# Minibinder design notes: a cupin domain-containing protein

The target is a cupin domain-containing protein; cupins are a large family built around a small β-barrel. The sequence below may be only one domain of the full protein.

Target sequence: MIPPRLPSRGHLVTTQESSATVPRGSQRAGAVVARNFVGWPEEVLRDFHENAYNFNVGQRIVSETDHVRVWEIRLDPGQRLHAHRHVLDYFWTAVTAGRSRQHEDDGTTREVDYAVGDSRHFHFLPGEYLLHDLENIGLSPLIFVTVEHKTHPGRMNHHNR

The binder is an 84-residue minibinder made of three helices.

Starting design: MAKRKKSREEREEANKLFSKLYKKARKRLEELLENGDEDFDDLMEFLEILYQLFKEAGAPPVVQALIKKLKKKFKKEEKKKKKR

Computed backbone of the complex, before any changes:
Amino acid sequence: MIPPRLPSRGHLVTTQESSATVPRGSQRAGAVVARNFVGWPEEVLRDFHENAYNFNVGQRIVSETDHVRVWEIRLDPGQRLHAHRHVLDYFWTAVTAGRSRQHEDDGTTREVDYAVGDSRHFHFLPGEYLLHDLENIGLSPLIFVTVEHKTHPGRMNHHNR
Amino acid sequence: MAKRKKSREEREEANKLFSKLYKKARKRLEELLENGDEDFDDLMEFLEILYQLFKEAGAPPVVQALIKKLKKKFKKEEKKKKKR
Repeated sequence: MIPPRLPSRGHLVTTQESSATVPRGSQRAGAVVARNFVGWPEEVLRDFHENAYNFNVGQRIVSETDHVRVWEIRLDPGQRLHAHRHVLDYFWTAVTAGRSRQHEDDGTTREVDYAVGDSRHFHFLPGEYLLHDLENIGLSPLIFVTVEHKTHPGRMNHHNR
Repeated sequence: MAKRKKSREEREEANKLFSKLYKKARKRLEELLENGDEDFDDLMEFLEILYQLFKEAGAPPVVQALIKKLKKKFKKEEKKKKKR
């Protein structure tokens, strides 16, 4: 039996590369540039440890209803969003073009290019999560709108603390 | 579903324990380096044992990496102080 290689984190919602109705630009995935915590400063390791259950997935809530929470992320060049844990289905849309570096809790480092309007959706089964950070490694501000889908607060133990 | 809730809570408690042990070990190693204590080698050996136990117990990979980097950092600092 071959277990899935995905950790306890959400699956990237993708379409087949041919004939897909979803714009291919919205599915642009970053490249893995390092594994096994290579190049991680101690500060980043501590950040991941201390923020393992940080559910603030953006910097500022700009809109919220019973069903959706909308975040803004705005990073000046060199600025980094602390490690945060996604457990809700969500998507982001890039408001700006730019480039980021992301660390993931399994020791992976990715770099991602963005075009304006790029979007990506994430879906989580019970117990799945994505714990990562986000750094602007480009030369101009990097801005996202991130939308979380609230399933209900009482069913997801991660939110009922 | 008590079993599932208990397992998640157990993981969170284990992570808190790993954090506490890491912080105590770091602080103790810093004190021993400042004082030139002979017990520093014993504490470094303990930290190696702790790393292996965390690894075997399935501590989050980030916690394992943090302890490994702590070992490397303080072993390097020990060499600098003892060679004077």

The site is a patch of the target made of helix and loop. Glu42, Leu45, Arg46, Phe48 and His49 lie in helices, while Phe37, Tyr53 and Asp105 lie in loops. It therefore offers a greasy area (Phe37, Leu45, Phe48) beside charged and polar groups (Glu42, Arg46, His49, Tyr53).

The starting binder met this patch with helices 1 and 3. On helix 3, binder Pro61, Val62, Ala65 and Leu66 covered the greasy area, and Lys69 and Lys73 reached Glu42. On helix 1, binder Glu12, Asn15, Ser19, Tyr22 and Arg26 faced the more polar side. Helix 2 made no contact with the target.

Both the structures and the outcomes below were computed by a structural model, not measured; the effects are plausible, but nobody has verified them.

Each round changed the best design so far, called the baseline.

## Round 1: K6L

K6L replaced a charged lysine with a greasy leucine in the loop before helix 1, and predicted affinity increased. The edit became part of the new baseline. Neither Lys6 nor Leu6 held a steady contact with the target, although the binder's predicted pose shifted. The contacts don't explain the gain.

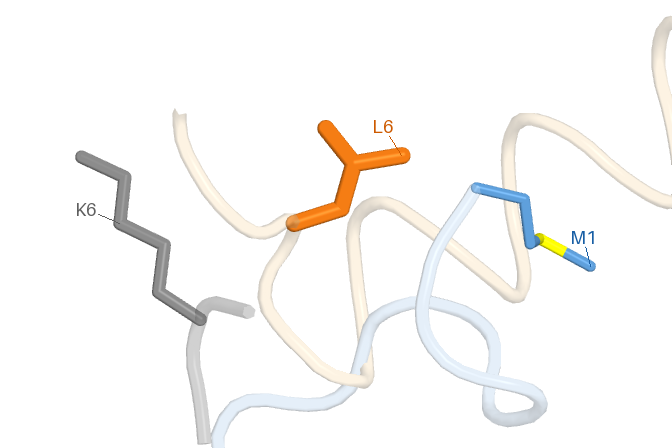
K6L in close-up, with the old binder laid onto the new pose: old side chain gray, new one orange, target residue Met1 blue. Here and below, any dashes link polar atoms that lie close in one sampled model; the description keeps to bonds found in a majority of the models.

## Round 2: F18T and P61Y

F18T on helix 1 and P61Y on helix 3 were made together, and predicted affinity decreased by a large margin. The baseline stayed as it was. In the baseline, binder Phe18 rested against target His49, and binder Pro61 lay against target Phe37. The model found no trustworthy placement for the double variant, so its new contacts can't be read. Threonine is much smaller than phenylalanine and may have given up contact with His49, while tyrosine is far bulkier than proline and may not have fitted beside Phe37. The round can't say which edit mattered more.

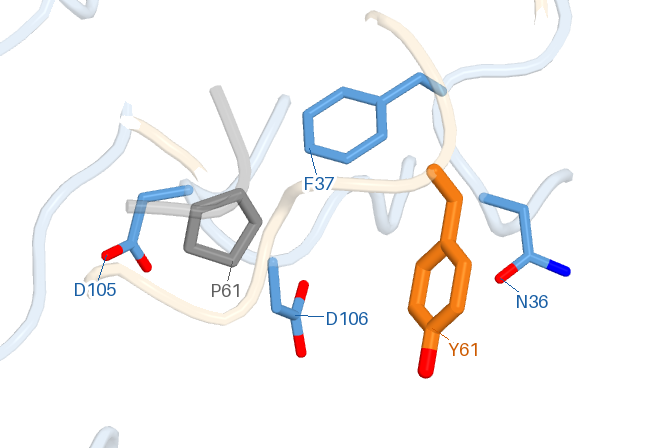
P61Y in close-up, with the variant laid onto the earlier design's pose, near target residues Asn36, Phe37, Asp105 and Asp106.

## Round 3: A65P

A65P put a proline in the middle of helix 3, and the variant was far less likely to bind, by the model. The baseline was kept. Ala65 is a small residue that had nestled against target Phe37 and Leu45. With proline there, no reliable pose emerged. Proline lacks the backbone hydrogen that a helix normally uses for its own bonding, so the likely reason is damage to the helix carrying much of the interface.

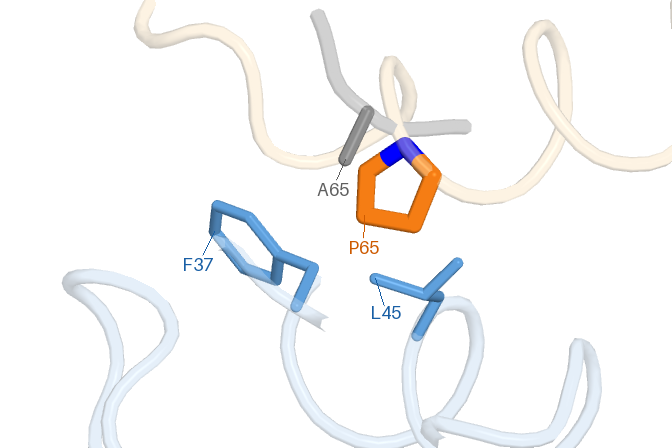
A65P in close-up, with the variant laid onto the earlier design's pose, near target residues Phe37 and Leu45.

## Round 4: S19D and K69H

S19D on helix 1 and K69H on helix 3 came as a pair, and predicted affinity increased. Both were carried into the new baseline. Ser19 had hydrogen-bonded to target His49; Asp19 made only slight contact with it in this pose. Lys69 had hydrogen-bonded to the backbone of target Trp40 while lying against Glu42 and Leu45. His69 kept those two neighbors and formed a hydrogen bond with Glu42 instead.

Histidine has a flat ring that can touch a greasy neighbor and polar nitrogens that can pair with an acid, which may suit the border between Leu45 and Glu42. The pose also shifted, and the share due to each edit is unknown.

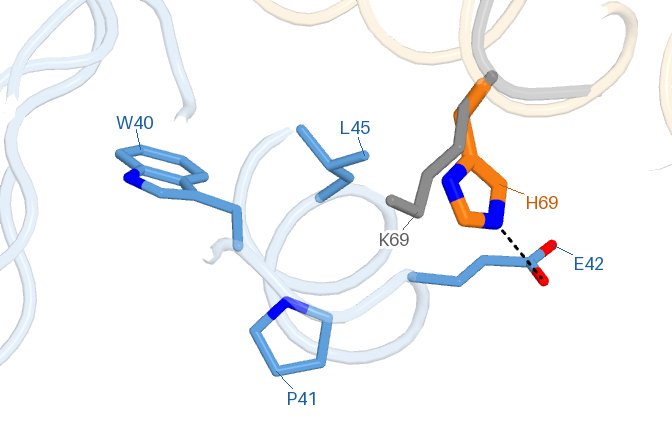
K69H in close-up, near target residues Trp40, Pro41, Glu42 and Leu45.

## Round 5: Y22R and K23R

Y22R and K23R, neighbors on helix 1, made the binder much less likely to bind, by the model. Neither was kept. Tyr22 had hydrogen-bonded to target Glu42, whereas Lys23 had no steady contact. The variant's pose was too uncertain to show what either arginine did. An arginine at position 22 could in principle pair with Glu42, but it would also bring positive charge toward a region that already holds target Arg46 and binder Arg26. That repulsion is a possible reason, not a demonstrated one.

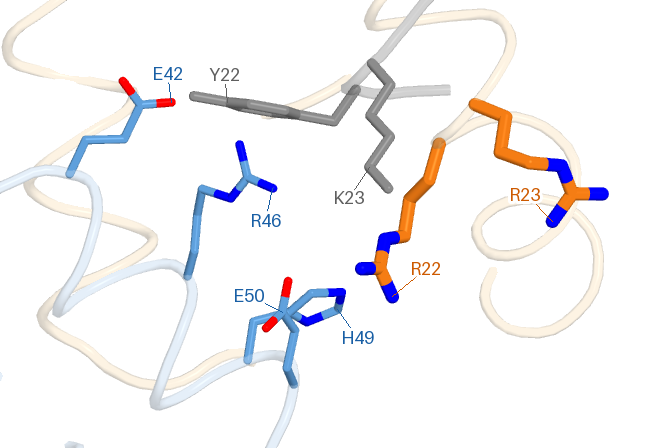
Y22R and K23R in close-up, with the variant laid onto the earlier design's pose, near target residues Glu42, Arg46, His49 and Glu50.

## Round 6: R8K and V62F

R8K on helix 1 and V62F on helix 3 were tried together; the model predicted a large loss of affinity. The baseline remained in place. Arg8 had hydrogen-bonded to target His159, while Lys8 made only a glancing contact with Tyr53.

Val62 sat at the center of the greasy patch, touching target Phe37, Leu45, Phe48 and His49. Phe62 kept most of these and added Asp105 and Leu131, but lost Leu45. Elsewhere, binder Leu66 lost its contact with His49, and Asp19 gained one. More contacts at one position did not mean a better score for the whole: the larger ring may have displaced its neighbors, though R8K could also have contributed.

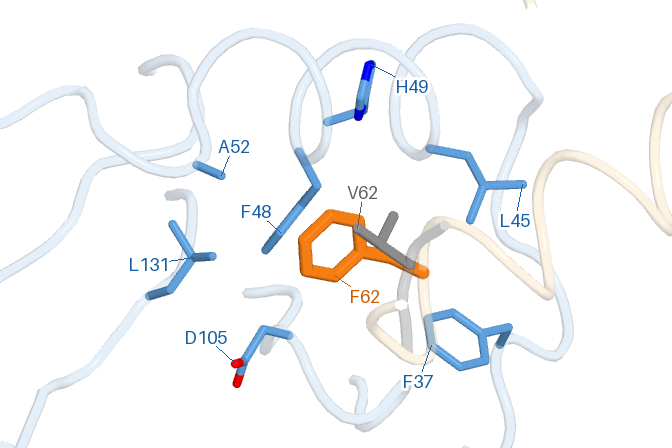
V62F in close-up, near target residues Phe37, Leu45, Phe48, His49, Ala52, Asp105 and Leu131.

## Round 7: N15D and H69S

N15D on helix 1 and H69S on helix 3 lowered the predicted affinity together. Neither entered the baseline. Asp15 stayed against target His49, just as Asn15 had. The clearer change was at position 69, where His69 had hydrogen-bonded to Glu42 and covered part of Leu45. Ser69 grazed both residues and lost the hydrogen bond. Serine is probably too small to fill the space that histidine did, although N15D was not tested separately.

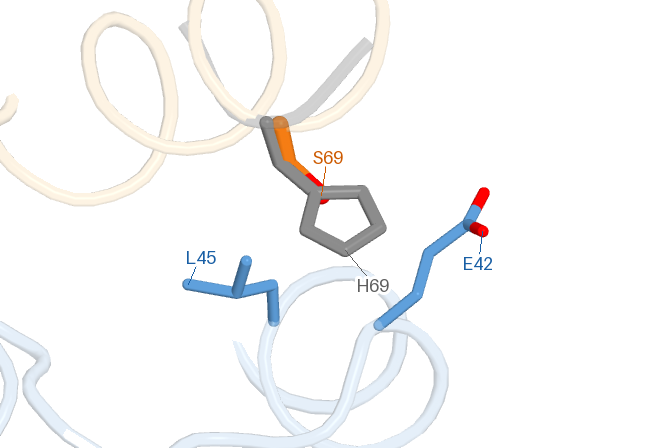
H69S in close-up, near target residues Glu42 and Leu45.

## Round 8: R26L and P61I

R26L on helix 1 and P61I on helix 3 produced a variant far less likely to bind, by the model, and the baseline did not change. Arg26 had formed a salt bridge with target Glu42 while sitting uncomfortably near the like charge of Arg46. Pro61 had covered Phe37. The variant had no dependable pose. Leucine can't form a salt bridge, so losing the pairing with Glu42 may have outweighed any relief from repulsion. P61I altered the greasy side at the same time, leaving the blame unassigned.

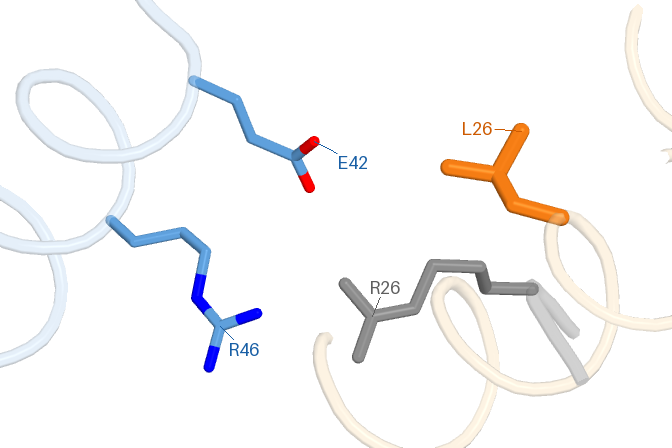
R26L in close-up, with the variant laid onto the earlier design's pose, near target residues Glu42 and Arg46.

## Round 9: R11S and A65Q

R11S on helix 1 and A65Q on helix 3 were combined, and predicted affinity decreased. The baseline was retained. Arg11 had both hydrogen-bonded to target Tyr53 and lain against it; Ser11 kept only the looser contact, while binder Glu12 moved onto the same tyrosine. Gln65 still touched Phe37 and also reached Leu45. That extra contact did not rescue the design, perhaps because a polar amide is poorly matched to two greasy neighbors. The loss can't be divided between the two edits.

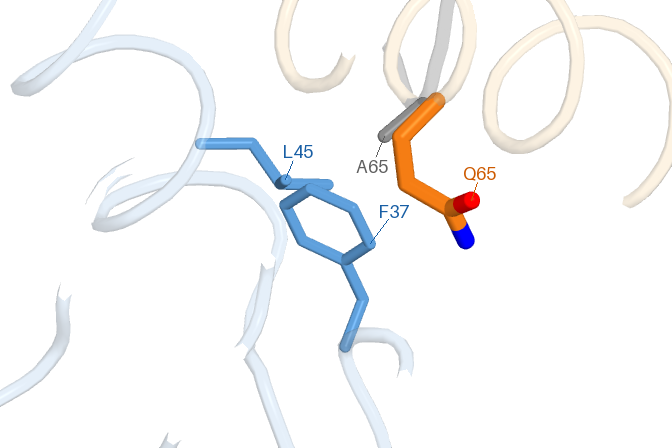
A65Q in close-up, near target residues Phe37 and Leu45.

## Round 10: L66F

L66F exchanged leucine for a larger, aromatic residue on helix 3, and predicted affinity decreased sharply. Leu66 stayed in the baseline. It had lain against target Leu45, Arg46 and His49, a mixed surface with a greasy center. The model could not place the phenylalanine variant with confidence. As this was a single edit, the loss belongs to position 66, and the added bulk is the likeliest cause.

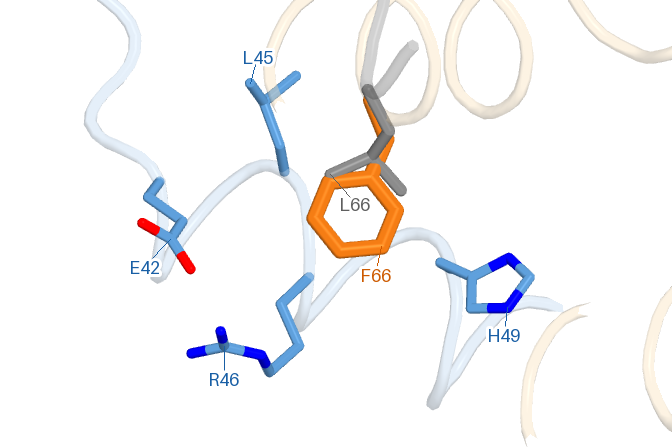
L66F in close-up, near target residues Glu42, Leu45, Arg46 and His49.

## Round 11: P61F

P61F, made alone, left the binder much less likely to bind, by the model. The baseline kept Pro61. This proline is compact and had rested on target Phe37. Pairing it with another aromatic ring might look attractive on paper, but no credible pose resulted. Phenylalanine probably needs more room than this spot offers. Here the loss can be tied to position 61 itself.

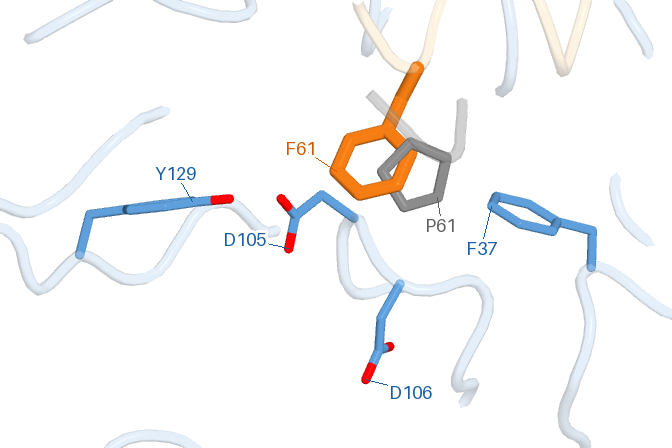
P61F in close-up, with the variant laid onto the earlier design's pose, near target residues Phe37, Asp105, Asp106 and Tyr129.

## Round 12: N15H and L66I

N15H on helix 1 and L66I on helix 3 brought a lower predicted affinity. The baseline went forward unchanged. His15 gained hydrogen bonds with target His49, through both its side chain and its backbone, and also touched Tyr53. Ile66 kept Leu45 and His49 but lost Arg46.

The pose moved, and other contacts were traded: binder Arg11 left Tyr53 and Val62 left Leu45, while Asp19, Tyr22 and Pro61 touched His49, Arg46 and Asp106 respectively. Isoleucine is as greasy as leucine but differently shaped, so the fit around position 66 may have suffered. N15H could equally have caused part of the shift.

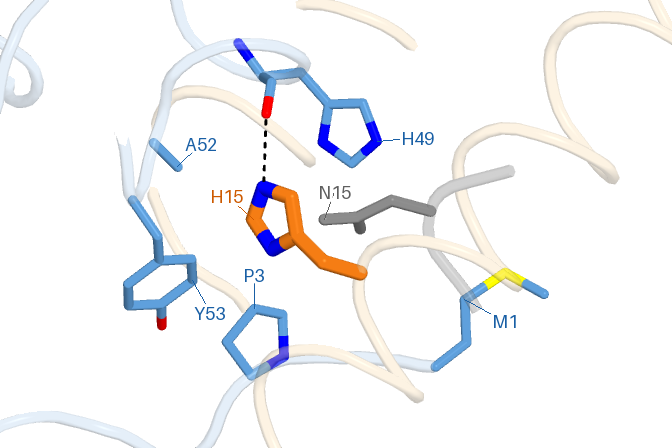
N15H in close-up, near target residues Met1, Pro3, His49, Ala52 and Tyr53.

## Round 13: N15D and L66E

N15D on helix 1 and L66E on helix 3 cut the predicted affinity heavily, and neither was adopted. Asp15 formed a hydrogen bond with target Tyr53, and Glu66 formed one with His49 while still touching Leu45. Against those gains, position 66 no longer touched Arg46, Arg11 lost Tyr53, and Tyr22 gave up its hydrogen bond to Glu42 as the pose shifted. A charged glutamate beside greasy Leu45 is a plausible cost that one new hydrogen bond did not repay. The part played by N15D remains open.

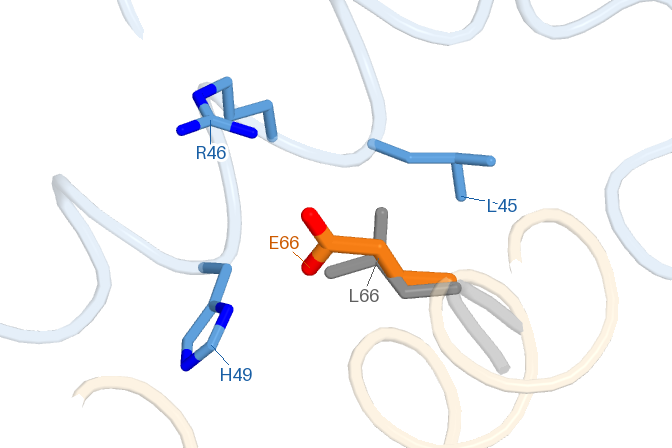
L66E in close-up, near target residues Leu45, Arg46 and His49.

## Round 14: V63L and F74L

V63L and F74L, both on helix 3, made the binder more likely to bind, by the model. Both joined the new baseline. Val63 had only brushed target His49; the longer Leu63 settled against it. Position 74 had no steady contact before or after.

Around them, Tyr22 moved onto His49 and Lys73 formed a salt bridge with Glu42, while Arg11 lost Tyr53 and Asn15 lost His49. Fuller greasy cover over His49 may account for some of the gain, but F74L came along with it and its effect is unseen.

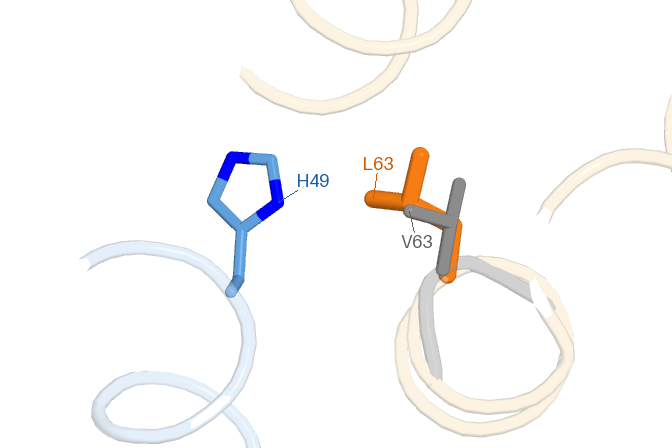
V63L in close-up, near target residue His49.

## Round 15: I49E

I49E placed an acidic residue on helix 2 where a greasy one had been, and predicted affinity increased. Glu49 was carried forward in the baseline. Helix 2 lies away from the interface, and neither side chain held a steady contact with the target. The contacts therefore give no reason for the improvement.

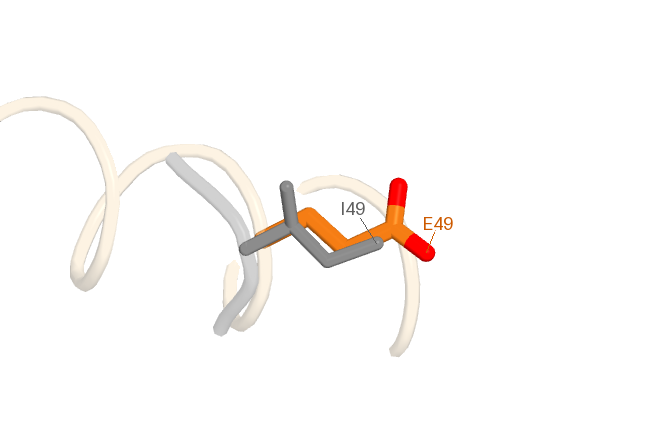
I49E in close-up; no target residue is close enough to be drawn.

## Round 16: K24E and A57M

K24E on helix 1 and A57M on helix 2 caused a large drop in predicted affinity. The baseline held. Neither Lys24 nor Ala57 had been in steady contact with the target, and the variant gave no pose worth interpreting. The loss can't be traced to a broken contact, nor to one edit over the other. It does show that positions off the interface are not automatically free to change.

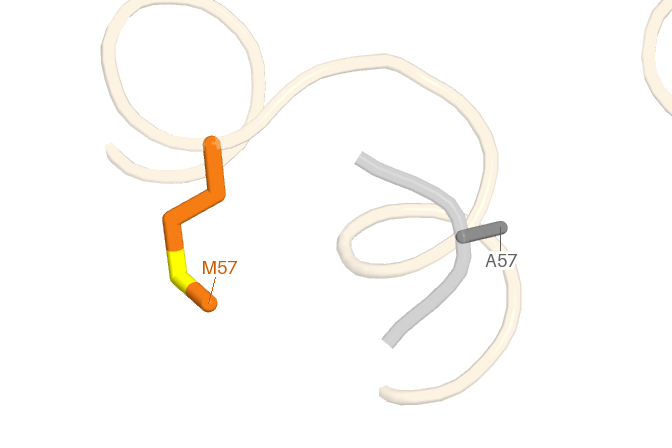
A57M in close-up, with the variant laid onto the earlier design's pose; no target residue is close enough to be drawn.

## Round 17: L66F

L66F was tested again, now on the updated baseline, and once more the variant was far less likely to bind, by the model. Leu66 was retained. This time the pose could be read: Phe66 touched target Glu42, Leu45 and Arg46 but lost His49, and neighboring Val62 lost His49 too. A ring too large for the space would fit both this result and that of round 10.

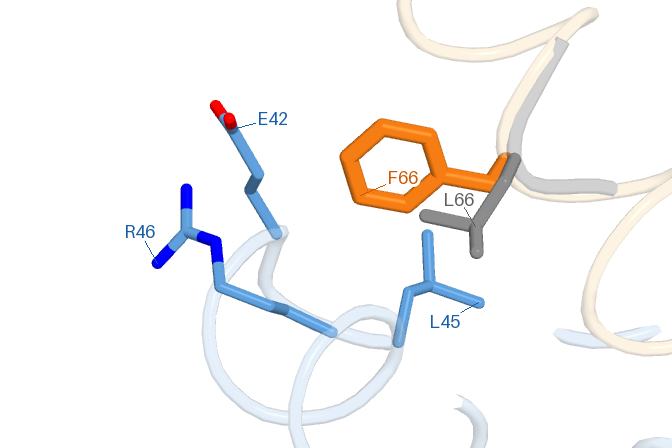
L66F in close-up, with the old binder laid onto the new pose, near target residues Glu42, Leu45 and Arg46.

## Round 18: N15Y and L66Y

N15Y on helix 1 and L66Y on helix 3 were introduced together, with a large fall in predicted affinity. The baseline was left alone. Tyr15 lay more fully against target Tyr53, and Tyr66 touched the same three residues as Leu66: Leu45, Arg46 and His49. The damage appeared next door, where the shifted pose cost Pro61 its contact with Phe37 and Val62 its contacts with Leu45 and His49. New contacts from Pro60 to Asp105 and Leu131, and from Val62 to Trp40, did not compensate. Two bulky rings may have pushed the helices out of place, but their effects can't be separated.

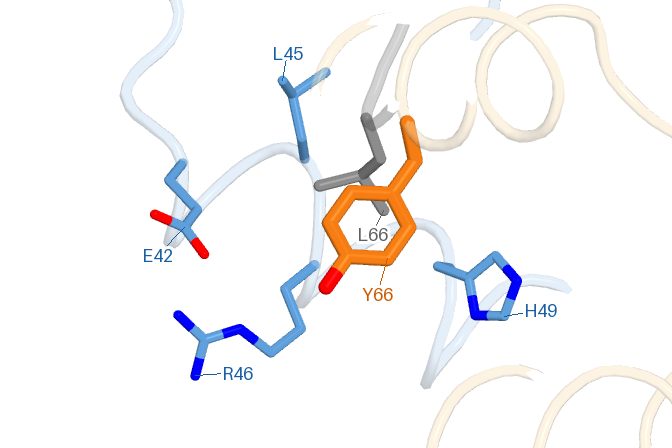
L66Y in close-up, near target residues Glu42, Leu45, Arg46 and His49.

## The best design

The best design was the baseline set in round 15. It carried K6L, S19D, I49E, V63L, K69H and F74L, and its predicted affinity was far higher than that of the starting design. The model was confident in its interface.

Final design: MAKRKLSREEREEANKLFDKLYKKARKRLEELLENGDEDFDDLMEFLEELYQLFKEAGAPPVLQALIKHLKKKLKKEEKKKKKR

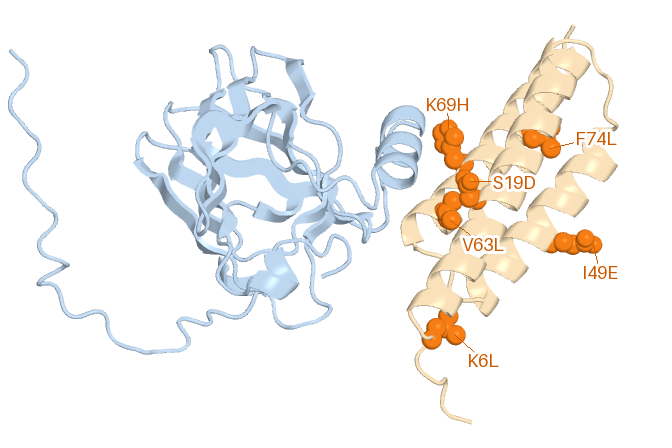
The whole final complex, with the target pale blue, the binder pale orange, and the side chains that differ from the start shown as orange spheres.

## What this target wants from a binder

The predictions favor a compact, greasy strip on helix 3. Binder Pro61 and Ala65 covered target Phe37, Val62 sat among Phe37, Leu45, Phe48, His49 and Asp105, and Leu66 lay on Leu45, Arg46 and His49. These positions seem to want small or medium nonpolar side chains that fit closely.

Position 66 gave the most consistent lesson. Phenylalanine failed there twice on its own, by the model, and isoleucine, glutamate and tyrosine did no better in pairs. Leucine is the choice to keep. At position 61, phenylalanine alone was strongly disfavored, and the pairs containing tyrosine or isoleucine also lost. At position 65, proline should be avoided; glutamine is doubtful, since it was tested only beside R11S. Phenylalanine at position 62 is doubtful for the same kind of reason.

Around this strip, the predictions favor polar groups matched to the target's charges. His69 and Lys73 both engaged Glu42, and serine at position 69 looked too small, though it was tested with N15D. Asp19 hydrogen-bonded to His49 in the final design, and Leu63 and Tyr22 also covered that histidine. The support for D19, H69 and L63 comes from paired edits, so their separate contributions are unknown. Arg26 is best left alone until it is tested singly: it sits near the like charge of Arg46, yet the pair that replaced it with leucine did badly.

Two wider cautions follow. Extra contacts at one position did not guarantee a better design, because a larger side chain could cost its neighbors theirs. And K6L and I49E helped without touching the target, while K24E with A57M hurt, so residues away from the interface deserve testing too.